Nanobody substitutions against a Mycolicibacterium smegmatis SnoaL-like protein

Target, a SnoaL-like domain-containing protein: MTDTPTPRQVLQKLLDGVSAGQWGELAALYAPDTVVEHPLARDHTRMLRGRDTLAAHFDRIAATGLCLTAGAPAFHDVTDPDLVIAEFIYSASASDGRTFDVPACFIWRVEQGLITHARDYLGTLSTP

Starting nanobody (VHH), numbered sequentially along the chain: EVQLVESGGGLVQPGGSLRLSCAASGSGFIVLYSAWYRQAPGKGRELVAGINSGGKANYADSVKGRFTISRDNAKNTLYLQMNSLRPEDTAVYYCAFDVVNEDSFNLEQYWGQGTLVTVSS

Folding the sequences together gives this model.
Amino acid sequence: MTDTPTPRQVLQKLLDGVSAGQWGELAALYAPDTVVEHPLARDHTRMLRGRDTLAAHFDRIAATGLCLTAGAPAFHDVTDPDLVIAEFIYSASASDGRTFDVPACFIWRVEQGLITHARDYLGTLSTP
Amino acid sequence: EVQLVESGGGLVQPGGSLRLSCAASGSGFIVLYSAWYRQAPGKGRELVAGINSGGKANYADSVKGRFTISRDNAKNTLYLQMNSLRPEDTAVYYCAFDVVNEDSFNLEQYWGQGTLVTVSS
């Protein structure tokens, strides 16, 4: 059947869920044995293994009160049907009112509608 | 990098009070959320209290009304005032900070090494 979401559709679902503040629902998009990398992170979140670890990570984000709104992603053509590459900007605000624009490039493997490997490059505009 | 150092633990009688402090050092980060966790011998680590950068606090049911979390944003220091202490509050208390890395926008989490609180007659 063709009702399995494509990698682009799964990535868009993640961005929509984040923008709606639905942190508690995001882990269901990931495979049980998923691996999520944040290559520019300096702490243990550089590598998260497993859906349960990721769910706890999303719960922590929810507790911060951080709001993220994803801009429209620019998807790049790839030949591997299980891969998706997307660039976009998160508009972020912290609970104390500070705001940021966060450029992002996500490189994911999505198999049978579930994220099996995600490499999330998230930057800041800290240099001008 | 962020380094967290807890202090203020010790031995106290039931009904007593302690004030824990957690000092964050380092640069290049923005603190979004800070929390105290505890781990009693043979048990898992559990959330005690947390506070976001806007000042909203949350507490475990077991400590509501007895513990107060606060922070001094200028000093990047987190506090836990523990009143009406009970033997079951005996645990190693850890602070944790959820921060945004200014060089890349990642929500990172850092932990202290822990401070022991013993409540015993």

The site includes the target's His38–Asp43 loop, a helix bearing Arg60–Thr64, the Ser95–Asp96 loop and a hydrophobic patch around Leu66, Phe100 and Val102. The binder's CDR1 rests on Thr64 and Phe100, its CDR2 meets Ser95, and its CDR3 spans the patch, helix and His38–Asp43 loop. All structures and outcomes here are computed predictions, untested by experiment. Substitutions are in the binder, and each variant is compared with the parent sequence, meaning the best design so far.

1. When serine 104 to glycine and phenylalanine 105 to tyrosine are introduced, predicted binding is essentially unchanged. Gly104 trades serine's hydrogen bond to the target's Leu40 backbone for one to Thr124. Tyr105 keeps only Phe100 of the target's hydrophobic patch, though binder Val100 now packs there too, perhaps compensating. Neither substitution is kept.

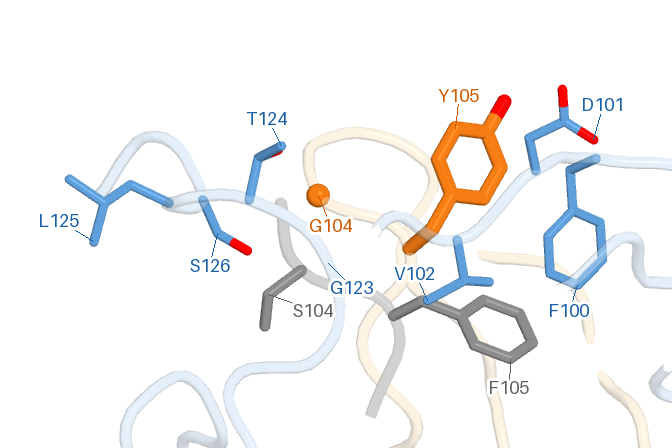
Serine 104 to glycine and phenylalanine 105 to tyrosine near target Phe100 and Thr124, with old side chains gray, new ones orange and target residues blue. Here and below, any dashes link polar atoms that lie close in one sampled model; only those that persist from model to model count as bonds in the text.

2. With glutamate 102 to arginine, predicted binding improves. The glutamate only grazes target Thr124, whereas the arginine forms a backbone-to-backbone hydrogen bond with target Leu125. Its positive charge lies near the target's Arg98, so the gain may owe more to backbone placement than to charge. This variant becomes the parent sequence.

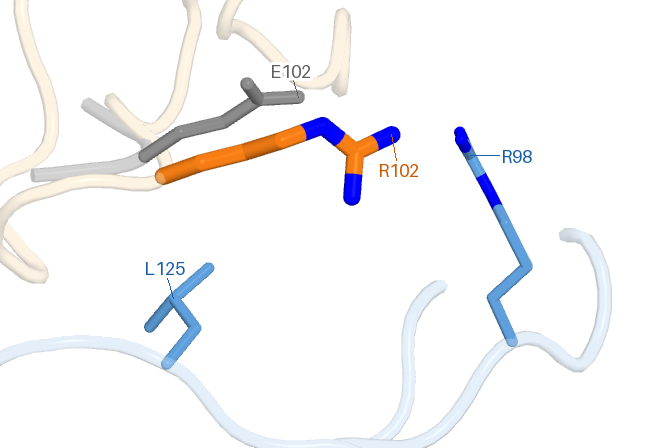
Glutamate 102 to arginine, with target Arg98 and Leu125.

3. Changing asparagine 106 to isoleucine weakens predicted binding sharply. Both residues pack against target Ala41, but binder Ser104 loses its hydrogen bond to the target's Leu40 backbone. That loss alone hardly explains the drop; a branched side chain with no polar group may fit poorly here. The parent sequence stands.

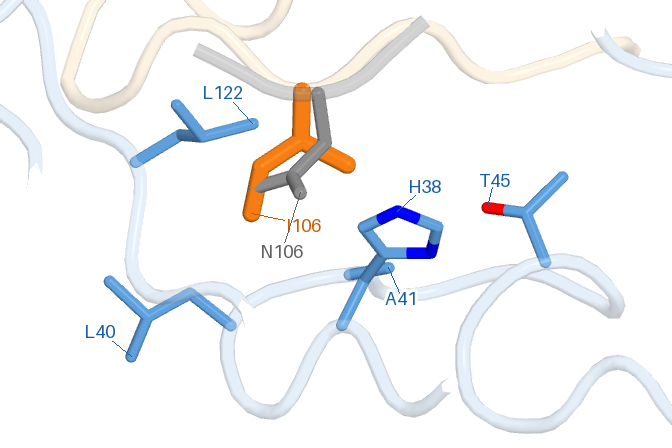
Asparagine 106 to isoleucine, with target Leu40, Ala41 and Thr45.

4. When leucine 32 to valine and phenylalanine 105 to tyrosine are introduced, modelled binding is weakened. The shorter Val32 touches target Thr64 but no longer Leu66. Tyr105 again keeps only target Phe100, giving up the surrounding packing and a backbone bond to Gly123. Leu66 thus loses both partners, a plausible cost, and the pair is dropped.

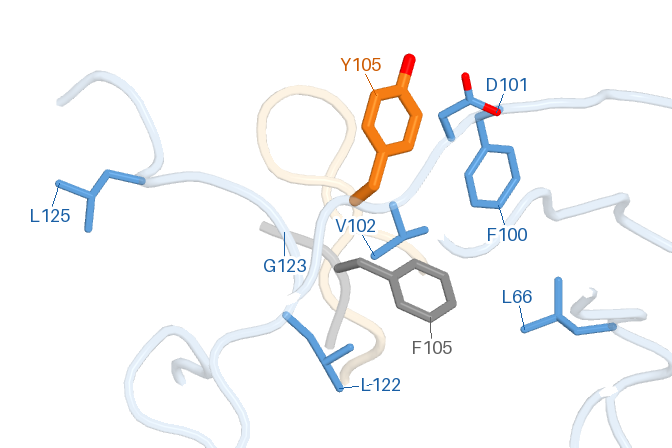
Phenylalanine 105 to tyrosine, with target Leu66, Phe100 and Val102.

5. With asparagine 101 to leucine and phenylalanine 105 to serine, predicted binding holds steady. Position 101 only brushes target Arg42 either way. Ser105 retains target Val102 and Leu122 but loses Leu66, Leu68, Phe100 and Leu125. The contacts do not explain why shedding so much hydrophobic packing costs so little. The parent sequence is retained.

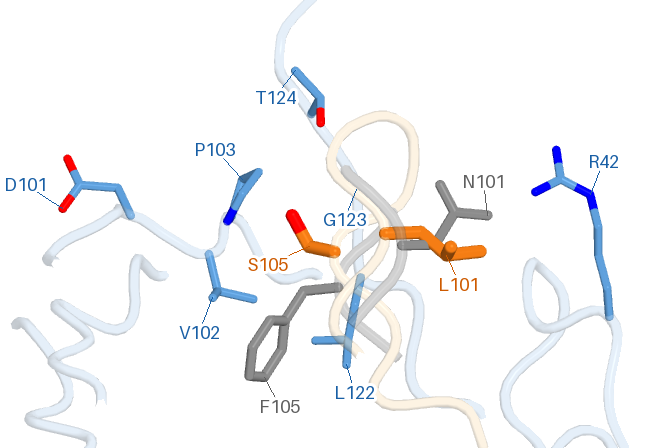
Asparagine 101 to leucine and phenylalanine 105 to serine, with target Arg42, Val102 and Leu122.

6. For tyrosine 33 to methionine with leucine 107 to alanine, the prediction is much weaker binding, and the binder cannot be placed reliably. In the parent sequence, Tyr33 covers target Ala63 and Thr64, while Leu107 covers Arg60, Ile61 and Thr64. Shrinking both probably strips packing from the same helix. Neither is carried forward.

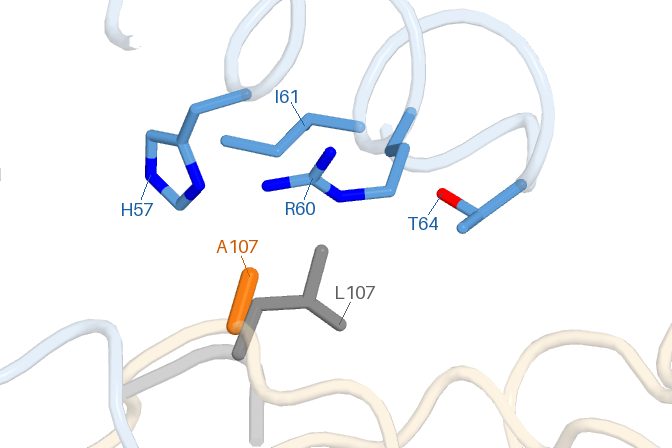
Leucine 107 to alanine, with target Arg60, Ile61 and Thr64.

7. When glycine 54 to alanine and leucine 107 to phenylalanine are introduced, predicted binding is weakened. Ala54 preserves the backbone bond to target Ser95. Phe107 keeps leucine's helix contacts and adds target His57 and Thr45, but binder Asp98 loses its salt bridge to target Arg60. The larger ring may disturb this arrangement, although its effect is not isolated. Both are discarded.

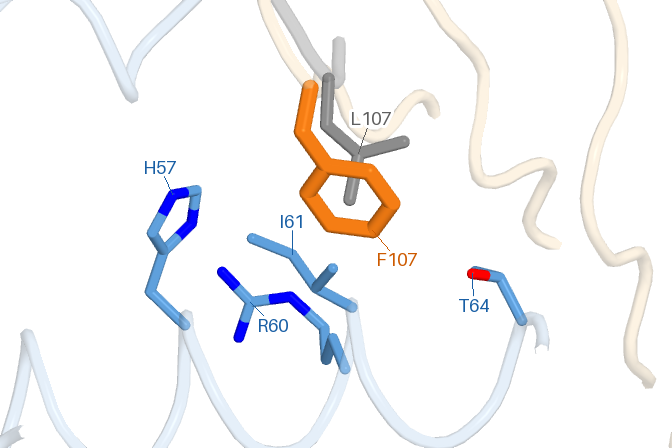
Leucine 107 to phenylalanine, with target His57, Arg60, Ile61 and Thr64.

8. With asparagine 52 to arginine and serine 104 to alanine, modelled binding improves. Asn52 scarcely reaches the target, but Arg52 hydrogen-bonds to the backbone of its Ala62 and Ala63 and packs on Thr64, Gly65 and Ser95. Arginine suits a helix end, where carbonyl oxygens are exposed. Ala104 still packs on target Leu40, without serine's hydrogen bond. Both enter the parent sequence.

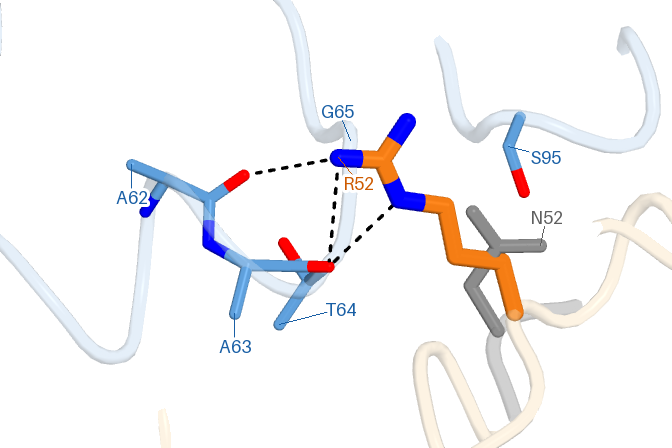
Asparagine 52 to arginine, with target Ala62 to Gly65 and Ser95.

9. Changing alanine 57 to threonine and aspartate 98 to threonine gives far weaker predicted binding and no dependable model of the complex. Binder Ala57 has no stable target contact, whereas Asp98 forms a salt bridge with target Arg60. Losing that charge pair is the likelier cause, though an indirect effect of Thr57 is possible. The parent sequence stays.

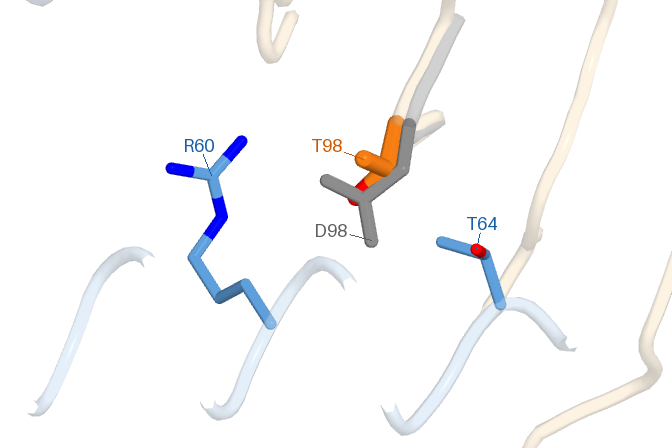
Aspartate 98 to threonine, overlaid on the parent pose, with target Arg60 and Thr64.

10. When leucine 32 to valine and serine 53 to glycine are introduced, predicted binding is greatly weakened. Val32 holds both target Thr64 and Leu66 this time. Gly53 keeps the backbone bond to target Ser95 but loses serine's side-chain bond there and its packing on Asp96. A looser grip on this loop may contribute, and neither substitution is kept.

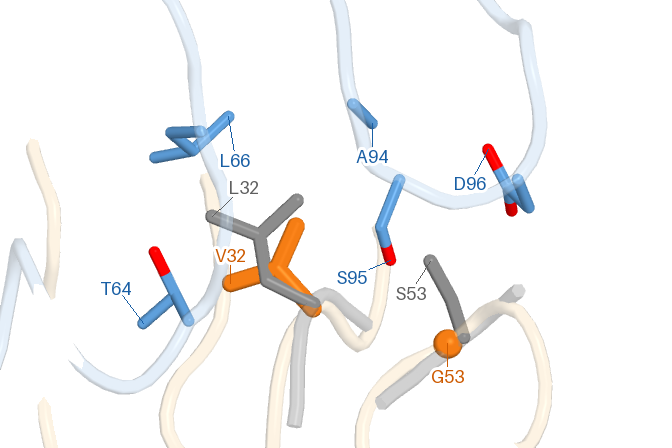
Leucine 32 to valine and serine 53 to glycine, with target Thr64, Leu66, Ser95 and Asp96.

11. With asparagine 101 to leucine and alanine 104 to serine, computed binding stays about level. Leu101 now packs on target Arg42, and Ser104 restores the hydrogen bond to the target's Leu40 backbone, while a few neighbouring contacts lapse. This tolerance hints that Arg52 supplies most of the gain in variant 8. The parent sequence is unchanged.

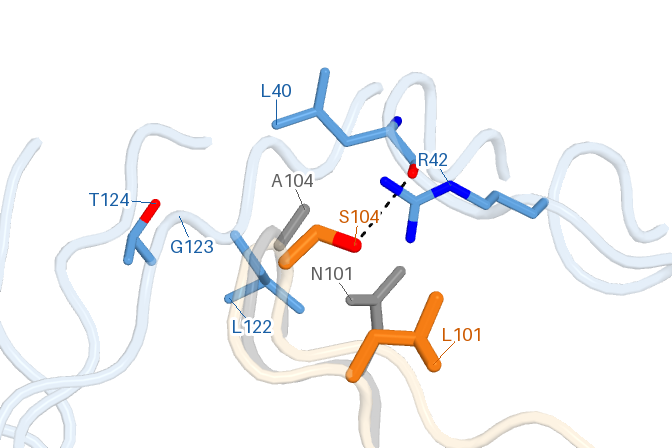
Asparagine 101 to leucine and alanine 104 to serine, with target Leu40 and Arg42.

12. For glycine 54 to lysine, the prediction is a large loss of binding. Lys54 packs on target Asp96 without forming a salt bridge, and glycine's backbone bond to target Ser95 disappears. Binder Arg52 and Ser53 also lose contacts with Ser95, suggesting that the long side chain unseats the CDR2 turn. Glycine stays.

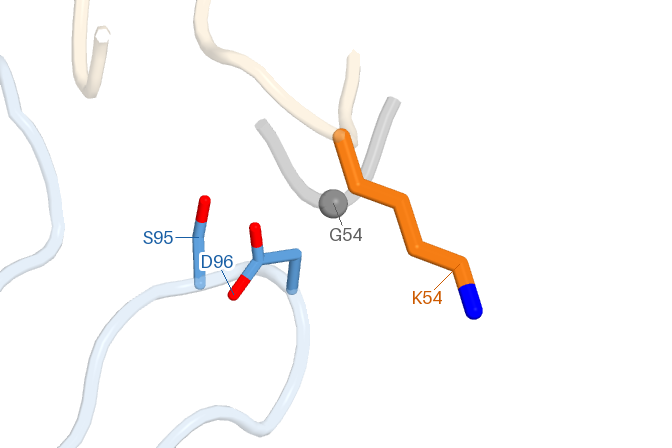
Glycine 54 to lysine, with target Ser95 and Asp96.

13. When serine 53 to phenylalanine is introduced, predicted binding is much weaker. The ring packs on target Asp96 and Arg98, but serine's backbone and side-chain hydrogen bonds to target Ser95 are gone. Together with variant 10, this suggests that the position needs a small side chain able to hydrogen-bond. Serine stays.

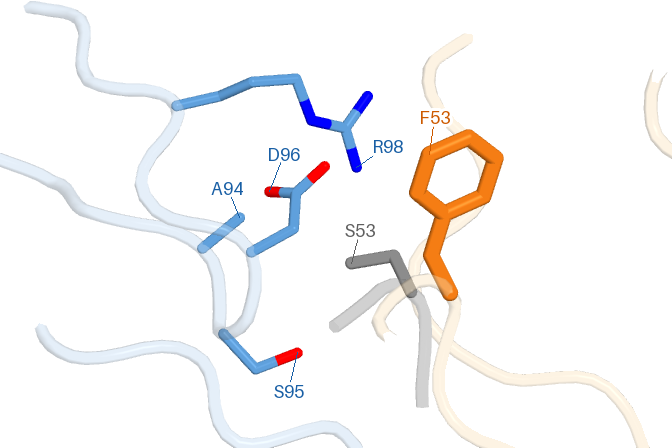
Serine 53 to phenylalanine, with target Ser95, Asp96 and Arg98.

14. With arginine 52 to leucine and leucine 107 to tyrosine, predicted binding falls steeply and the docking becomes uncertain. Leucine cannot make arginine's hydrogen bonds to the target's Ala62 and Ala63 backbone, and tyrosine may be too bulky for the surface at Arg60, Ile61 and Thr64. The two effects cannot be separated, and both substitutions are dropped.

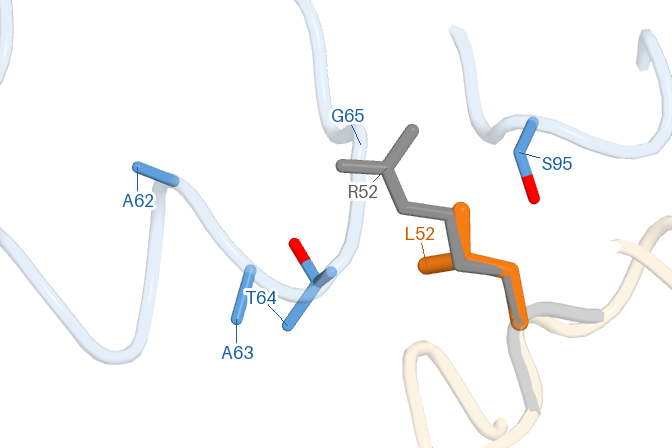
Arginine 52 to leucine, overlaid on the parent pose, with target Ala62 to Gly65 and Ser95.

15. Changing asparagine 106 to glutamine and glutamate 108 to proline greatly weakens predicted binding, leaving no trustworthy pose. In the parent sequence, Asn106 packs on target His38 and Ala41 and bonds to Thr45, while Glu108 makes a hydrogen bond and salt bridge with target Arg42. Proline removes that charge and restricts the backbone, which may distort CDR3. Neither is kept.

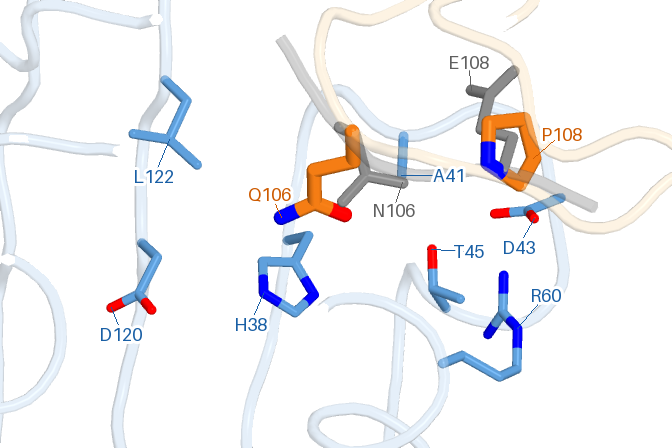
Asparagine 106 to glutamine and glutamate 108 to proline, overlaid on the parent pose, with target His38, Ala41, Asp43 and Thr45.

16. When asparagine 101 to glutamine and asparagine 106 to tyrosine are introduced, predicted binding is improved. Gln101 packs on target Arg42, which asparagine only skims. Tyr106 gives up the bond to target Thr45 but packs on His38, Leu40, Ala41 and Leu122 and hydrogen-bonds to the backbone of Asp120 and Leu122. A ring tipped with a hydroxyl seems to offer the reach and polarity that isoleucine lacks, though Gln101 may share the credit. Both join the parent sequence.

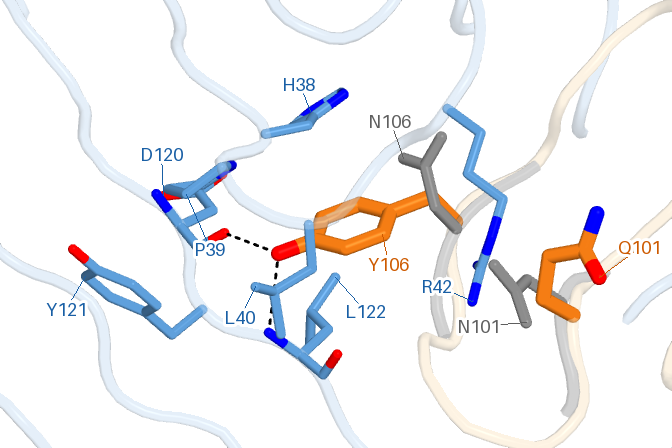
Asparagine 101 to glutamine and asparagine 106 to tyrosine, with target His38, Leu40, Arg42, Asp120 and Leu122.

17. With glutamine 101 to serine and leucine 107 to phenylalanine, modelled binding weakens. Ser101 makes only glancing contact with target Arg42, and binder Asp103 loses its salt bridge to that residue. Phe107 gains target His57 and Thr45 but leaves Arg60 and Thr64, again suggesting that a ring fits less well than leucine. The parent sequence stands.

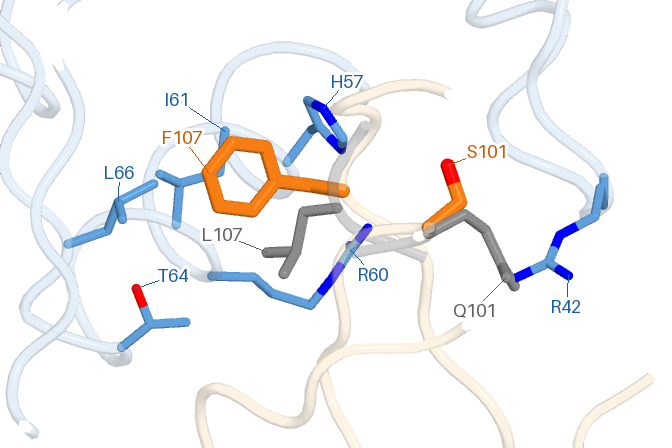
Glutamine 101 to serine and leucine 107 to phenylalanine, with target Arg42, His57, Arg60, Ile61 and Thr64.

The best design overall is variant 16, carrying Arg52, Gln101, Arg102, Ala104 and Tyr106. It is predicted to bind far better than the starting nanobody, with a confidently modelled interface.

Final sequence: EVQLVESGGGLVQPGGSLRLSCAASGSGFIVLYSAWYRQAPGKGRELVAGIRSGGKANYADSVKGRFTISRDNAKNTLYLQMNSLRPEDTAVYYCAFDVVQRDAFYLEQYWGQGTLVTVSS

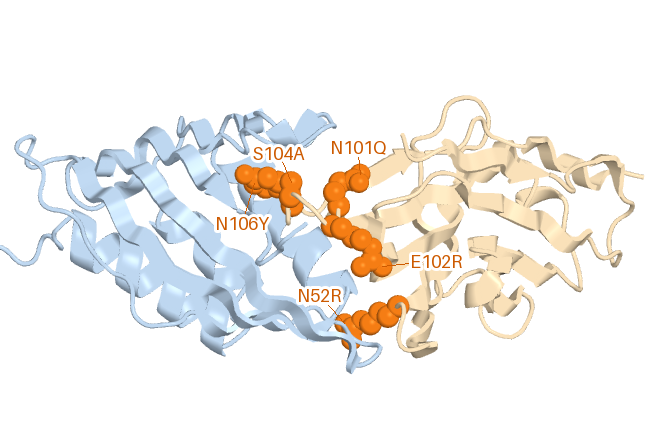
The final complex, with the target pale blue, the binder pale orange and side chains that differ from the start as orange spheres.

Against this target, the predictions favor a binder that pairs hydrogen bonds to the target's backbone with well-sized packing. In CDR2, that means arginine at 52 to reach the helix end, and serine at 53 and glycine at 54 to hold target Ser95. In CDR3, it means tyrosine at 106 between target Leu40 and Leu122, leucine at 107 against the helix, and arginine over glutamate at 102. Binder Asp98, Asp103 and Glu108 supply acidic partners near target Arg60 and Arg42, and Leu32 and Tyr33 cover target Thr64, although none of these is tested alone.

Binder positions 101, 104 and 105 appear more forgiving, despite the extensive packing of Phe105. The clearest things to avoid are bulky side chains at 53 or 54 and isoleucine at 106. Evidence from paired substitutions also argues against shortening Leu32, shrinking or enlarging Leu107, neutralizing Asp98 and placing proline at 108.